# Shaping a nanobody against spermadhesin-1

Target, spermadhesin-1 from Cynocephalidae (possibly a single domain of the protein): MTTIVSAQWTEANVDCGGHITDGSGHIAAYAGKNTECVWVIENEPPVKVSLILYYFQFEGAPHDCEKEYVELLDGPLGSPSLGKICESYTEFYSSSSNIMTIKYSRIPSQPPTLFHMGYDRITYGR

Starting nanobody (VHH): QVQLQESGGGLVQAGDSLRLSCAASGRLSSDYAMGWFRQAPGKEREFVAASSRNTNYADSVKGRFTISRNNAKNTVYLQMNSLKPEDTAVYYCVAIEVDYDPATGTFNYTMYWGQGTQVTVSS

This is the structural model for those sequences.
């Protein structure tokens, strides 16, 4: 079975964080002057969060993970890390609970990039 | 059209090992993730493991299962050690591609699901 989710760029596609409860969708984010942004994706228990990542590749040299990255947490803020993403690859992560936290970080001297992440519930054959 | 074919399932005893394989055929982009889900009778399909540049695992299989990948063959493997009766399930291979067009802001992802391979672990 093939599942296709087609999404449009939201008007608030430069969001620095938020609480997401809609179950599926995407984040298109640009931090601007912010050095940290936090999104919490929360489904109704026991529905887990599946995250399908990809990322706008900004122009220039390969991205420096010491300077700008996204970290995925398996639960609320303070939970164990699922991984740290700093390059444009198709990645797939699933939470162990109904909550996944996405934490963006950069050092102040690193210009921010635009990045894009899809999240979904993968509990049925769609 | 992408096709996924799992193999390597079977009937084993608790404590045994099995190795599952999943080969992708057809046209995949150079950047895709692959992984495994499983579904026990009467239960919802659950995540097992995923591999792309990183690997991650469901808590219930950490330390026992290992996912690995041969990108030249578009093939993912799941080495399952120390099998338990609760690992009994149909194991499904998944591949995920993303298509994003920055000129139009259109984001799509496509999930491909294999037909599944049965793993049965008797006590």
């Amino acid at each position: 079975m093939t599942t296709i989710v087609s999404a449009q760029w939201t008007e608030a596609n430069v969001d620095c964080g938020g609480h997401i409860t809609d179950g599926s969708g995407h984040i298109a984010a640009y931090a601007g002057k912010n050095t940290e942004c936090v999104w919490v994706i929360e489904n109704e228990p026991p529905v887990k969060v599946s995250l399908i990542l990809y990322y706008f590749q900004f122009e220039g040299a390969p991205h420096d993970c010491e300077k700008e990255y996204v970290e995925l947490l398996d639960g609320p803020l303070g939970s164990p890390s699922l991984g740290k993403i700093c390059e444009s690859y198709t990645e797939f992560y699933s939470s162990s609970s109904n909550i996944m936290t996405i934490k963006y970080s950069r050092i102040p001297s690193q210009p921010p990039t635009l990045f894009h992440m899809g999240y979904d519930r993968i509990t049925y054959g769609r | 059209q992408v096709q996924l074919q799992e193999s390597g399932g079977g009937l084993v005893q608790a404590g045994d090992s099995l190795r599952l394989s999943c080969a992708a055929s057809g046209r995949l982009s150079s950047d895709y993730a692959m992984g495994w889900f499983r579904q026990a009778p009467g239960k919802e399909r659950e995540f097992v493991a995923a591999s792309s540049r990183n690997t991650n695992y469901a808590d219930s299989v950490k330390g026992r299962f290992t996912i690995s990948r041969n990108n030249a063959k578009n093939t993912v493997y799941l080495q399952m050690n120390s099998l338990k009766p609760e690992d009994t399930a149909v194991y499904y291979c998944v591949a995920i591609e993303v298509d994003y067009d920055p000129a139009t802001g259109t984001f799509n992802y496509t999930m491909y699901w294999g037909q599944g391979t049965q793993v049965t672990v008797s006590s």

The site lay mostly on the target's β-strands. In the starting complex, binder residues A33, F37, F47, A50 and I96 gathered around target F92, and CDR2 made hydrogen bonds to the neighboring target E91. CDR3 ran alongside the target's N-terminal strand, with binder F107, Y109 and M111 pairing backbone to backbone with target A7, V5 and T3.

All structures and binding outcomes described here were predicted by computation, not measured. Residues are numbered sequentially along each chain, without an antibody numbering scheme. Each mutant was made from the best design so far and compared with it.

## CDR2 and CDR3 in the starting complex

The first mutant, S52R/P102T/T110N, had much weaker predicted binding. Binder S52 had hydrogen-bonded to target E91, whereas P102 had no stable contact and T110 only grazed target T2, T3 and I4. The mutant could not be placed reliably on the target. Arginine may have been too long for the serine's space, despite the nearby negative charge, but the three edits could not be judged separately.

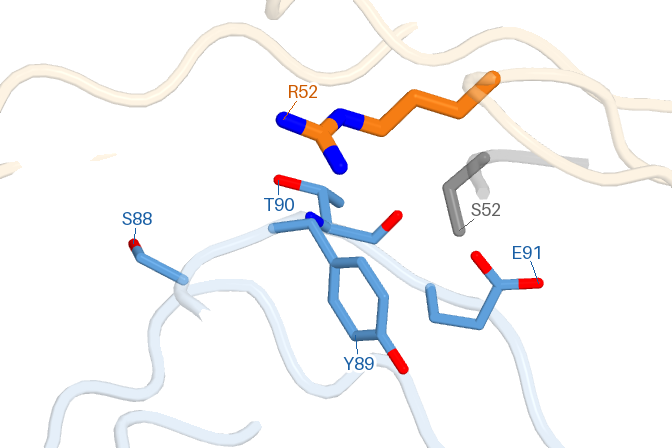
S52R beside target S88, Y89, T90 and E91, with the old side chain in gray, the new one in orange and target residues in blue. In every panel, a dashed line is a polar contact in that particular model; only those that persist from model to model count as bonds in the text.

With M111F, computed binding went down sharply. Binder M111 had paired with the backbone of target T3 and rested against target I122, and no dependable arrangement emerged after the edit. Methionine can bend to fit a surface, so a plausible reading is that the rigid ring fitted poorly even though it was also hydrophobic.

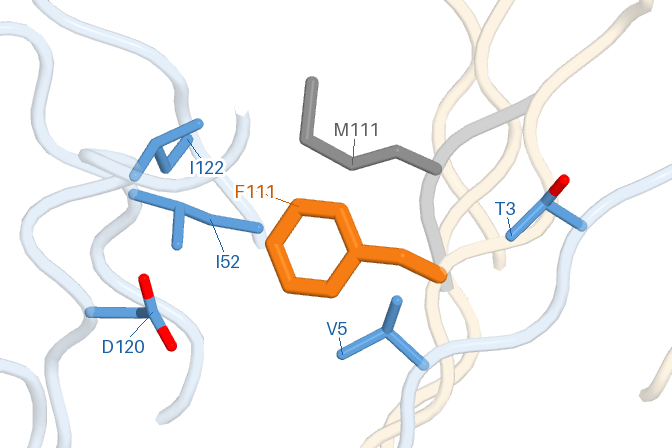
M111F with target T3, V5, I52, D120 and I122.

D31T/V98F/Y100Q was predicted to be damaging. Of the three original binder residues, only V98 had a steady contact, against target Y54. A phenylalanine could have crowded that tyrosine, although the mutant's position was uncertain and the other edits may have contributed.

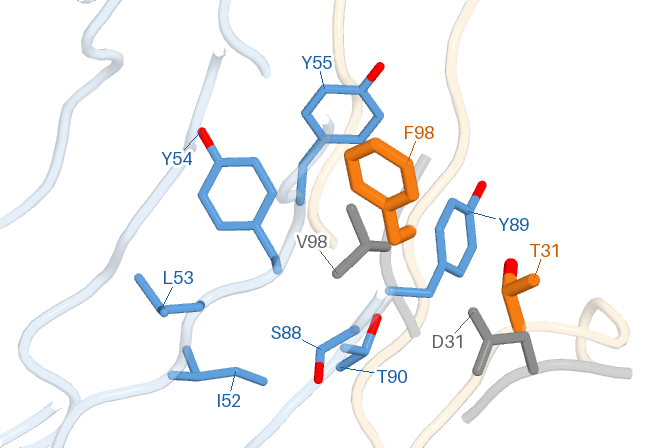
V98F and D31T near target I52, Y54, Y55, Y89 and T90.

S52I alone made predicted binding much weaker. Isoleucine has no hydroxyl to replace the hydrogen bond from binder S52 to target E91, and it adds branched, nonpolar bulk beside a charged group. Either effect could explain the loss, but there was no reliable complex to distinguish them. The starting sequence remained the best design so far.

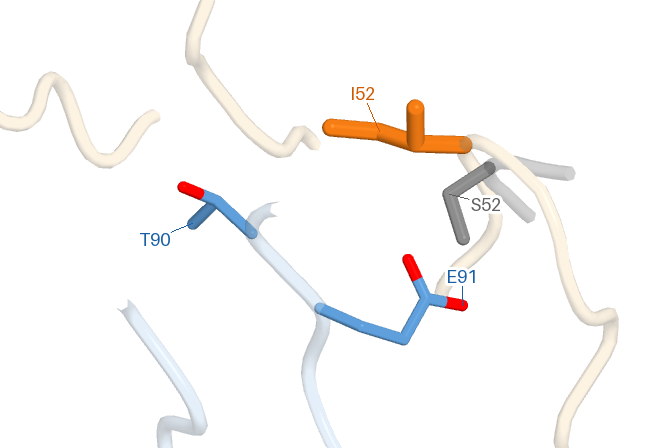
S52I next to target T90 and E91.

## The N-terminal strand and the surface around target H26

R53S/T55P/F107L gave much stronger predicted binding and became the best design so far. Binder R53 had formed a salt bridge with target E87 and leaned on target Y89. The smaller S53 instead made hydrogen bonds to target E91, including one through its backbone. Nearby, binder N54 left E91 for target G83 and the backbone of K84, and binder S52 gained a hydrogen bond to target Y93. Binder position 55 had no steady contact before or after.

In CDR3, F107 had paired with target A7 and lain against A7, H26 and Y54. L107 paired with target W9, two residues farther along the strand, and packed against W9 and H26. Side chains alternate between the faces of a β-strand, so such a shift preserves which way they point. The smaller residues may have let both loops settle into a better fit, but no single edit could be credited. All three were carried forward.

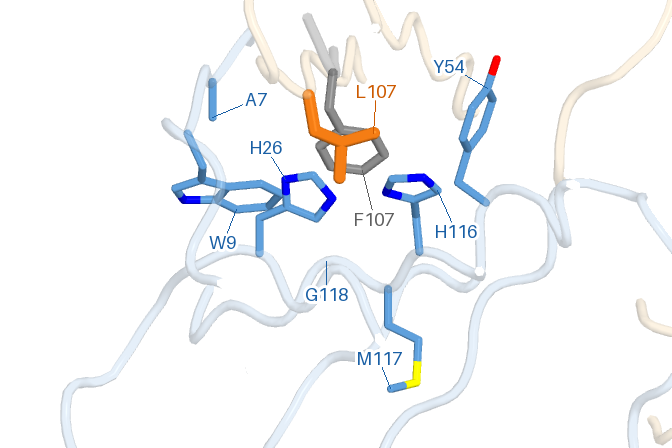
F107L among target A7, W9, H26, Y54 and H116.

Y100N was predicted to be severely damaging. In the rearranged interface, binder Y100 had come to lie against target H26, Y54 and H116. N100 touched target Y55 instead, and the whole binder shifted. Some contacts appeared, including backbone pairing between binder G105 and target W9, while binder L4, R45 and S52 lost their links to target T2, Y124 and Y93, respectively. The loss probably reflected this wider displacement, though the contacts did not reveal why asparagine caused it.

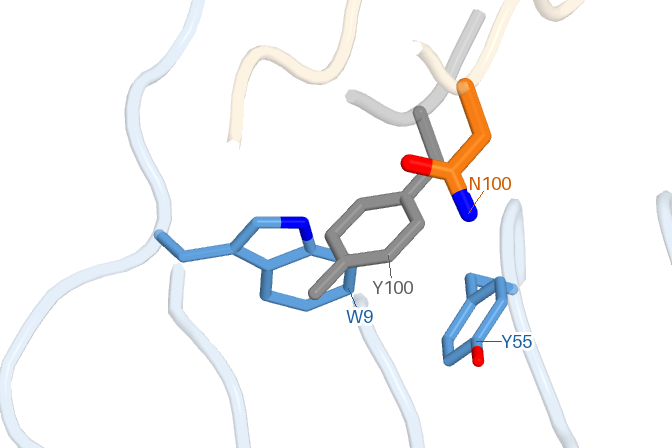
Y100N with target W9 and Y55, the old binder laid onto the new pose.

Computed binding went up with N108S, and the edit joined the best design so far. Binder N108 had both touched target Q8 and hydrogen-bonded to it, while S108 kept only the packing. The contacts therefore did not explain the gain. One possibility is that serine, which generally suits an extended strand better than asparagine, helped the neighboring backbone pair with the target.

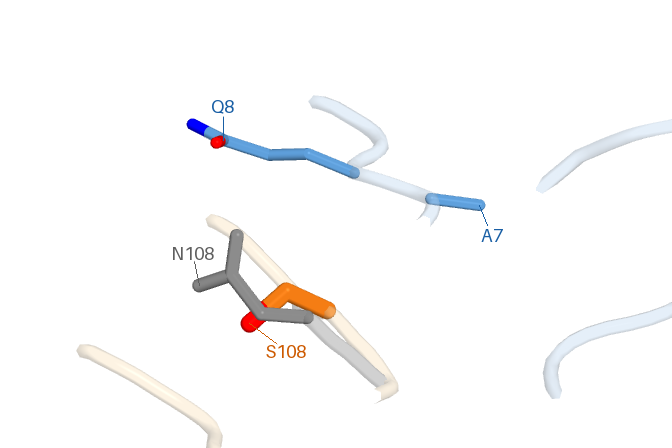
N108S beside target A7 and Q8.

For S52T/N56W/L107F, predicted binding was much weaker. Binder T52 still touched target E91 but lacked serine's packing and hydrogen bond with target Y93. Binder W56 reached target L82 and kept a bond to the backbone of target S94, but lost the one to F92. Binder F107 retained leucine's contacts and added target G118.

Every edit enlarged a side chain, and the new contacts did not compensate for whatever was disturbed. The missing CDR2 hydrogen bonds, along with binder N54 leaving target G83, suggest a poorer fit in that loop, although a cost from F107 could not be excluded.

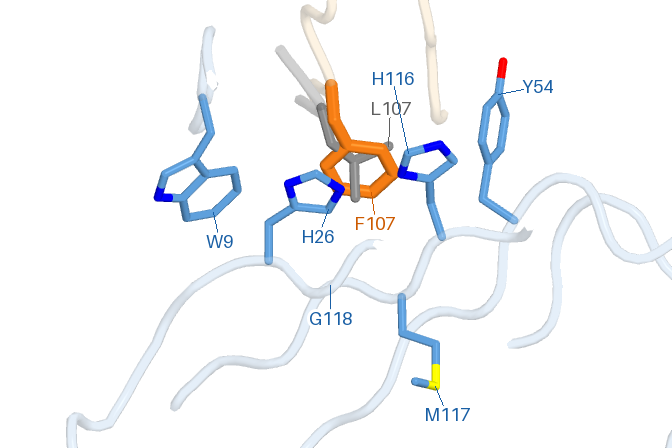
L107F surrounded by target W9, H26, Y54, H116, M117 and G118.

## CDR3 side chains, from target I52 to H116

I96L left computed binding about the same and was not kept. Either side chain packed against target I52 and F92, suggesting that this hydrophobic spot accepted both branching patterns. Elsewhere, binder S52 exchanged its hydrogen bond to target Y93 for one to the backbone of F92, and binder L107 picked up target M117.

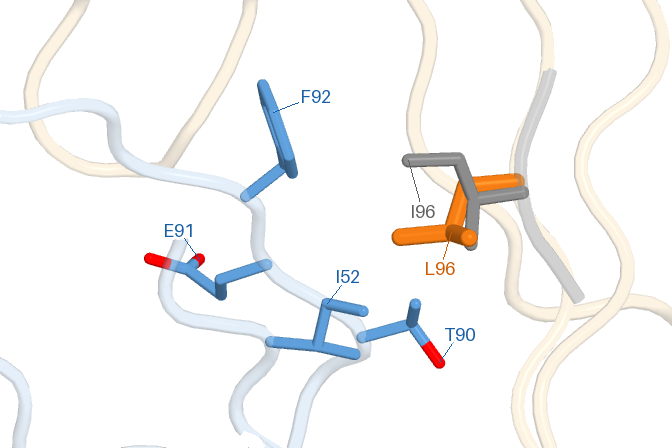
I96L with target I52, T90, E91 and F92.

Y109F sent computed binding far down. Binder Y109 had paired with the backbone of target A7, packed against target A7, W9, I52 and D120, and hydrogen-bonded to D120. The edit removed only the hydroxyl, yet the binder no longer had a well-defined placement. This points to the bond with D120 as an anchor: tyrosine can cover a nonpolar surface while donating a hydrogen bond to a carboxylate at its edge, and phenylalanine can only cover it.

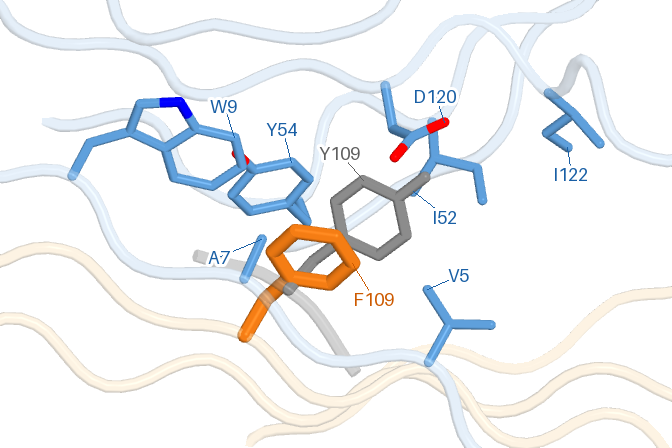
Y109F among target V5, A7, W9, I52 and D120.

G105N was predicted to be tolerated, with no clear gain, and glycine was retained. Binder G105 had only brushed target W9, T10, E11 and H26. Asparagine extended these glancing contacts to target A12 and H116, and binder L107 again touched target M117. There appeared to be room for a side chain here, but little for this one to grip.

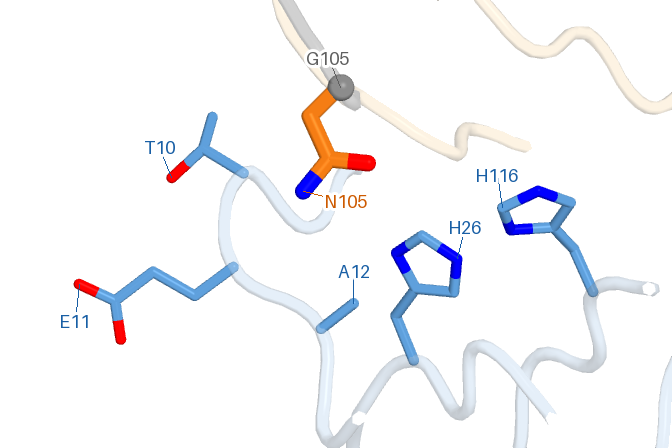
G105N near target T10, E11, A12, H26 and H116.

Predicted binding was essentially unchanged by Y100E, which was not carried forward. Binder Y100 had lain against target H26, Y54, F56 and H116, whereas E100 had no lasting contact. Binder V98 traded target T90 for W9, and binder T110 gained a hydrogen bond to target S6, which may have offset the loss. The ring thus seemed dispensable despite its packing, and its removal alone could not account for the earlier Y100N result.

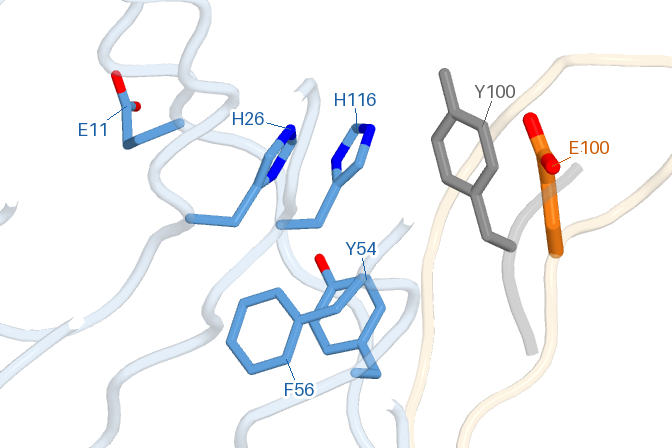
Y100E with target E11, H26, Y54, F56 and H116.

## The patches around target Y93 and W9

A33Q/N54D/N56W was predicted to be highly damaging. Binder A33 had sat against target T90 and E91. Binder N54 had hydrogen-bonded to target Y93 and the backbone of K84, and binder N56 to the backbone of target F92 and S94. With no trustworthy complex for the mutant, chemistry offered only candidates. Glutamine may have been too large, aspartate replaced a hydrogen-bond donor with a negative charge, and tryptophan could not mimic a compact amide. N56W had now appeared in two poorly faring mutants, but never alone.

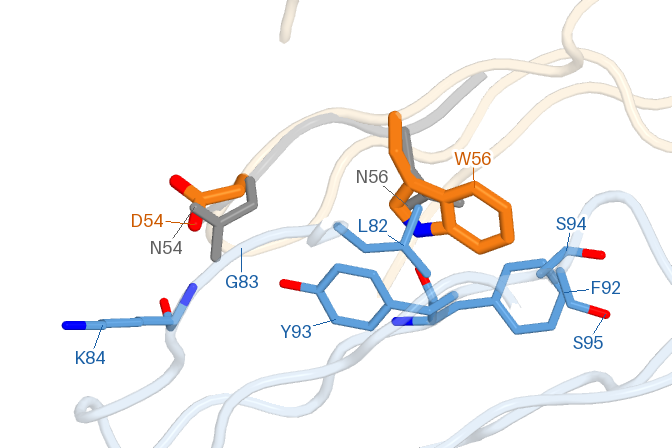
N56W and N54D near target L82, G83, K84, F92, Y93 and S94, the mutant laid onto the earlier design's pose.

Computed binding fell steeply with L107Y/M111F/Y112I. The binder shifted, and Y107 lay against target Y54 and Y55 without leucine's backbone pairing to target W9. Binder F111 still touched target I122 but lost the pairing that M111 had made with target V5. Binder I112 gave up tyrosine's packing on target T2 and I4. Much of CDR3's hold on the N-terminal strand was therefore gone. M111F was a plausible contributor, given its effect alone in the starting design, but its share here was unknown.

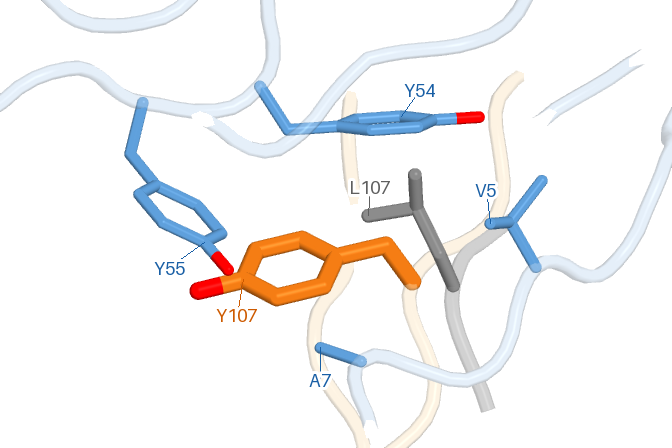
L107Y with target V5, A7, Y54 and Y55, the old binder laid onto the new pose.

S53A/Y100R/L107K had much weaker predicted binding. Alanine removed the hydroxyl through which binder S53 could bond to target E91. The other edits put positive charges where binder Y100 and L107 had met a largely aromatic patch of target W9, H26, Y54, F56 and H116. Losing the hydrogen bond or burying a charge could each have been costly, but the mutant's placement was too uncertain to tell.

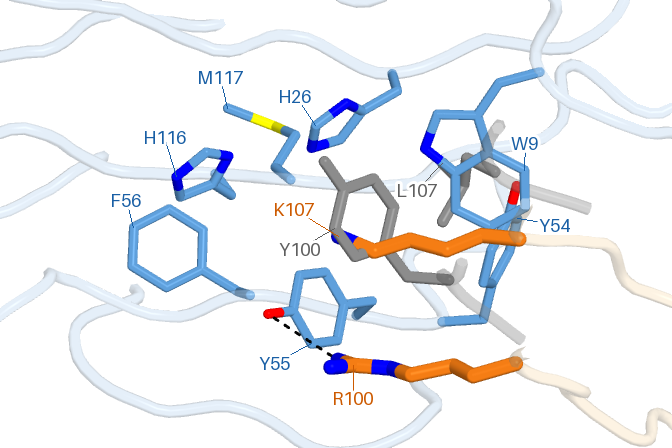
L107K and Y100R with target W9, H26, Y54, F56 and H116.

## The whole interface

The best design overall carried R53S/T55P/F107L/N108S, and its predicted binding was much stronger than that of the starting nanobody. Its interface was modelled with confidence.

Final sequence: QVQLQESGGGLVQAGDSLRLSCAASGRLSSDYAMGWFRQAPGKEREFVAASSSNPNYADSVKGRFTISRNNAKNTVYLQMNSLKPEDTAVYYCVAIEVDYDPATGTLSYTMYWGQGTQVTVSS

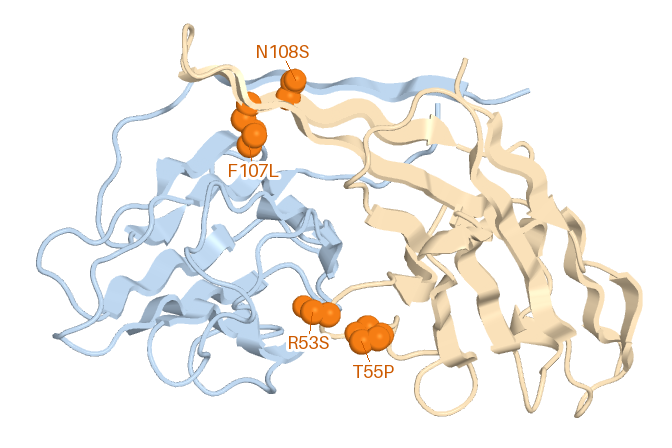
The final complex, with the target in pale blue, the binder in pale orange and side chains that differ from the start as orange spheres.

The predictions favor a CDR3 that extends the target's sheet, with binder L107, Y109, M111 and the adjoining framework W113 pairing with target W9, A7, V5 and T3. Along this strand they favor tyrosine at 109 to reach target D120, flexible methionine at 111, and serine over asparagine at 108. Leucine is the best-supported choice at 107, although that position was only ever changed alongside others.

Around target F92, the modelled interface uses hydrophobic binder residues F37, F47, A50 and either isoleucine or leucine at 96. Beside them, the predictions favor small polar CDR2 residues, with serines at 52 and 53 and asparagines at 54 and 56 bonding to target E91, Y93 and nearby backbone. Most of the CDR2 evidence came from combined edits. Binder position 105 accepted asparagine, and position 100 accepted glutamate.

The clearest things to avoid, each predicted to be damaging on its own, are isoleucine at 52, asparagine at 100, and phenylalanine at 109 or 111. More tentatively, the predictions disfavor added bulk at binder positions 33, 56 and 98, and an aromatic or positively charged side chain at 107.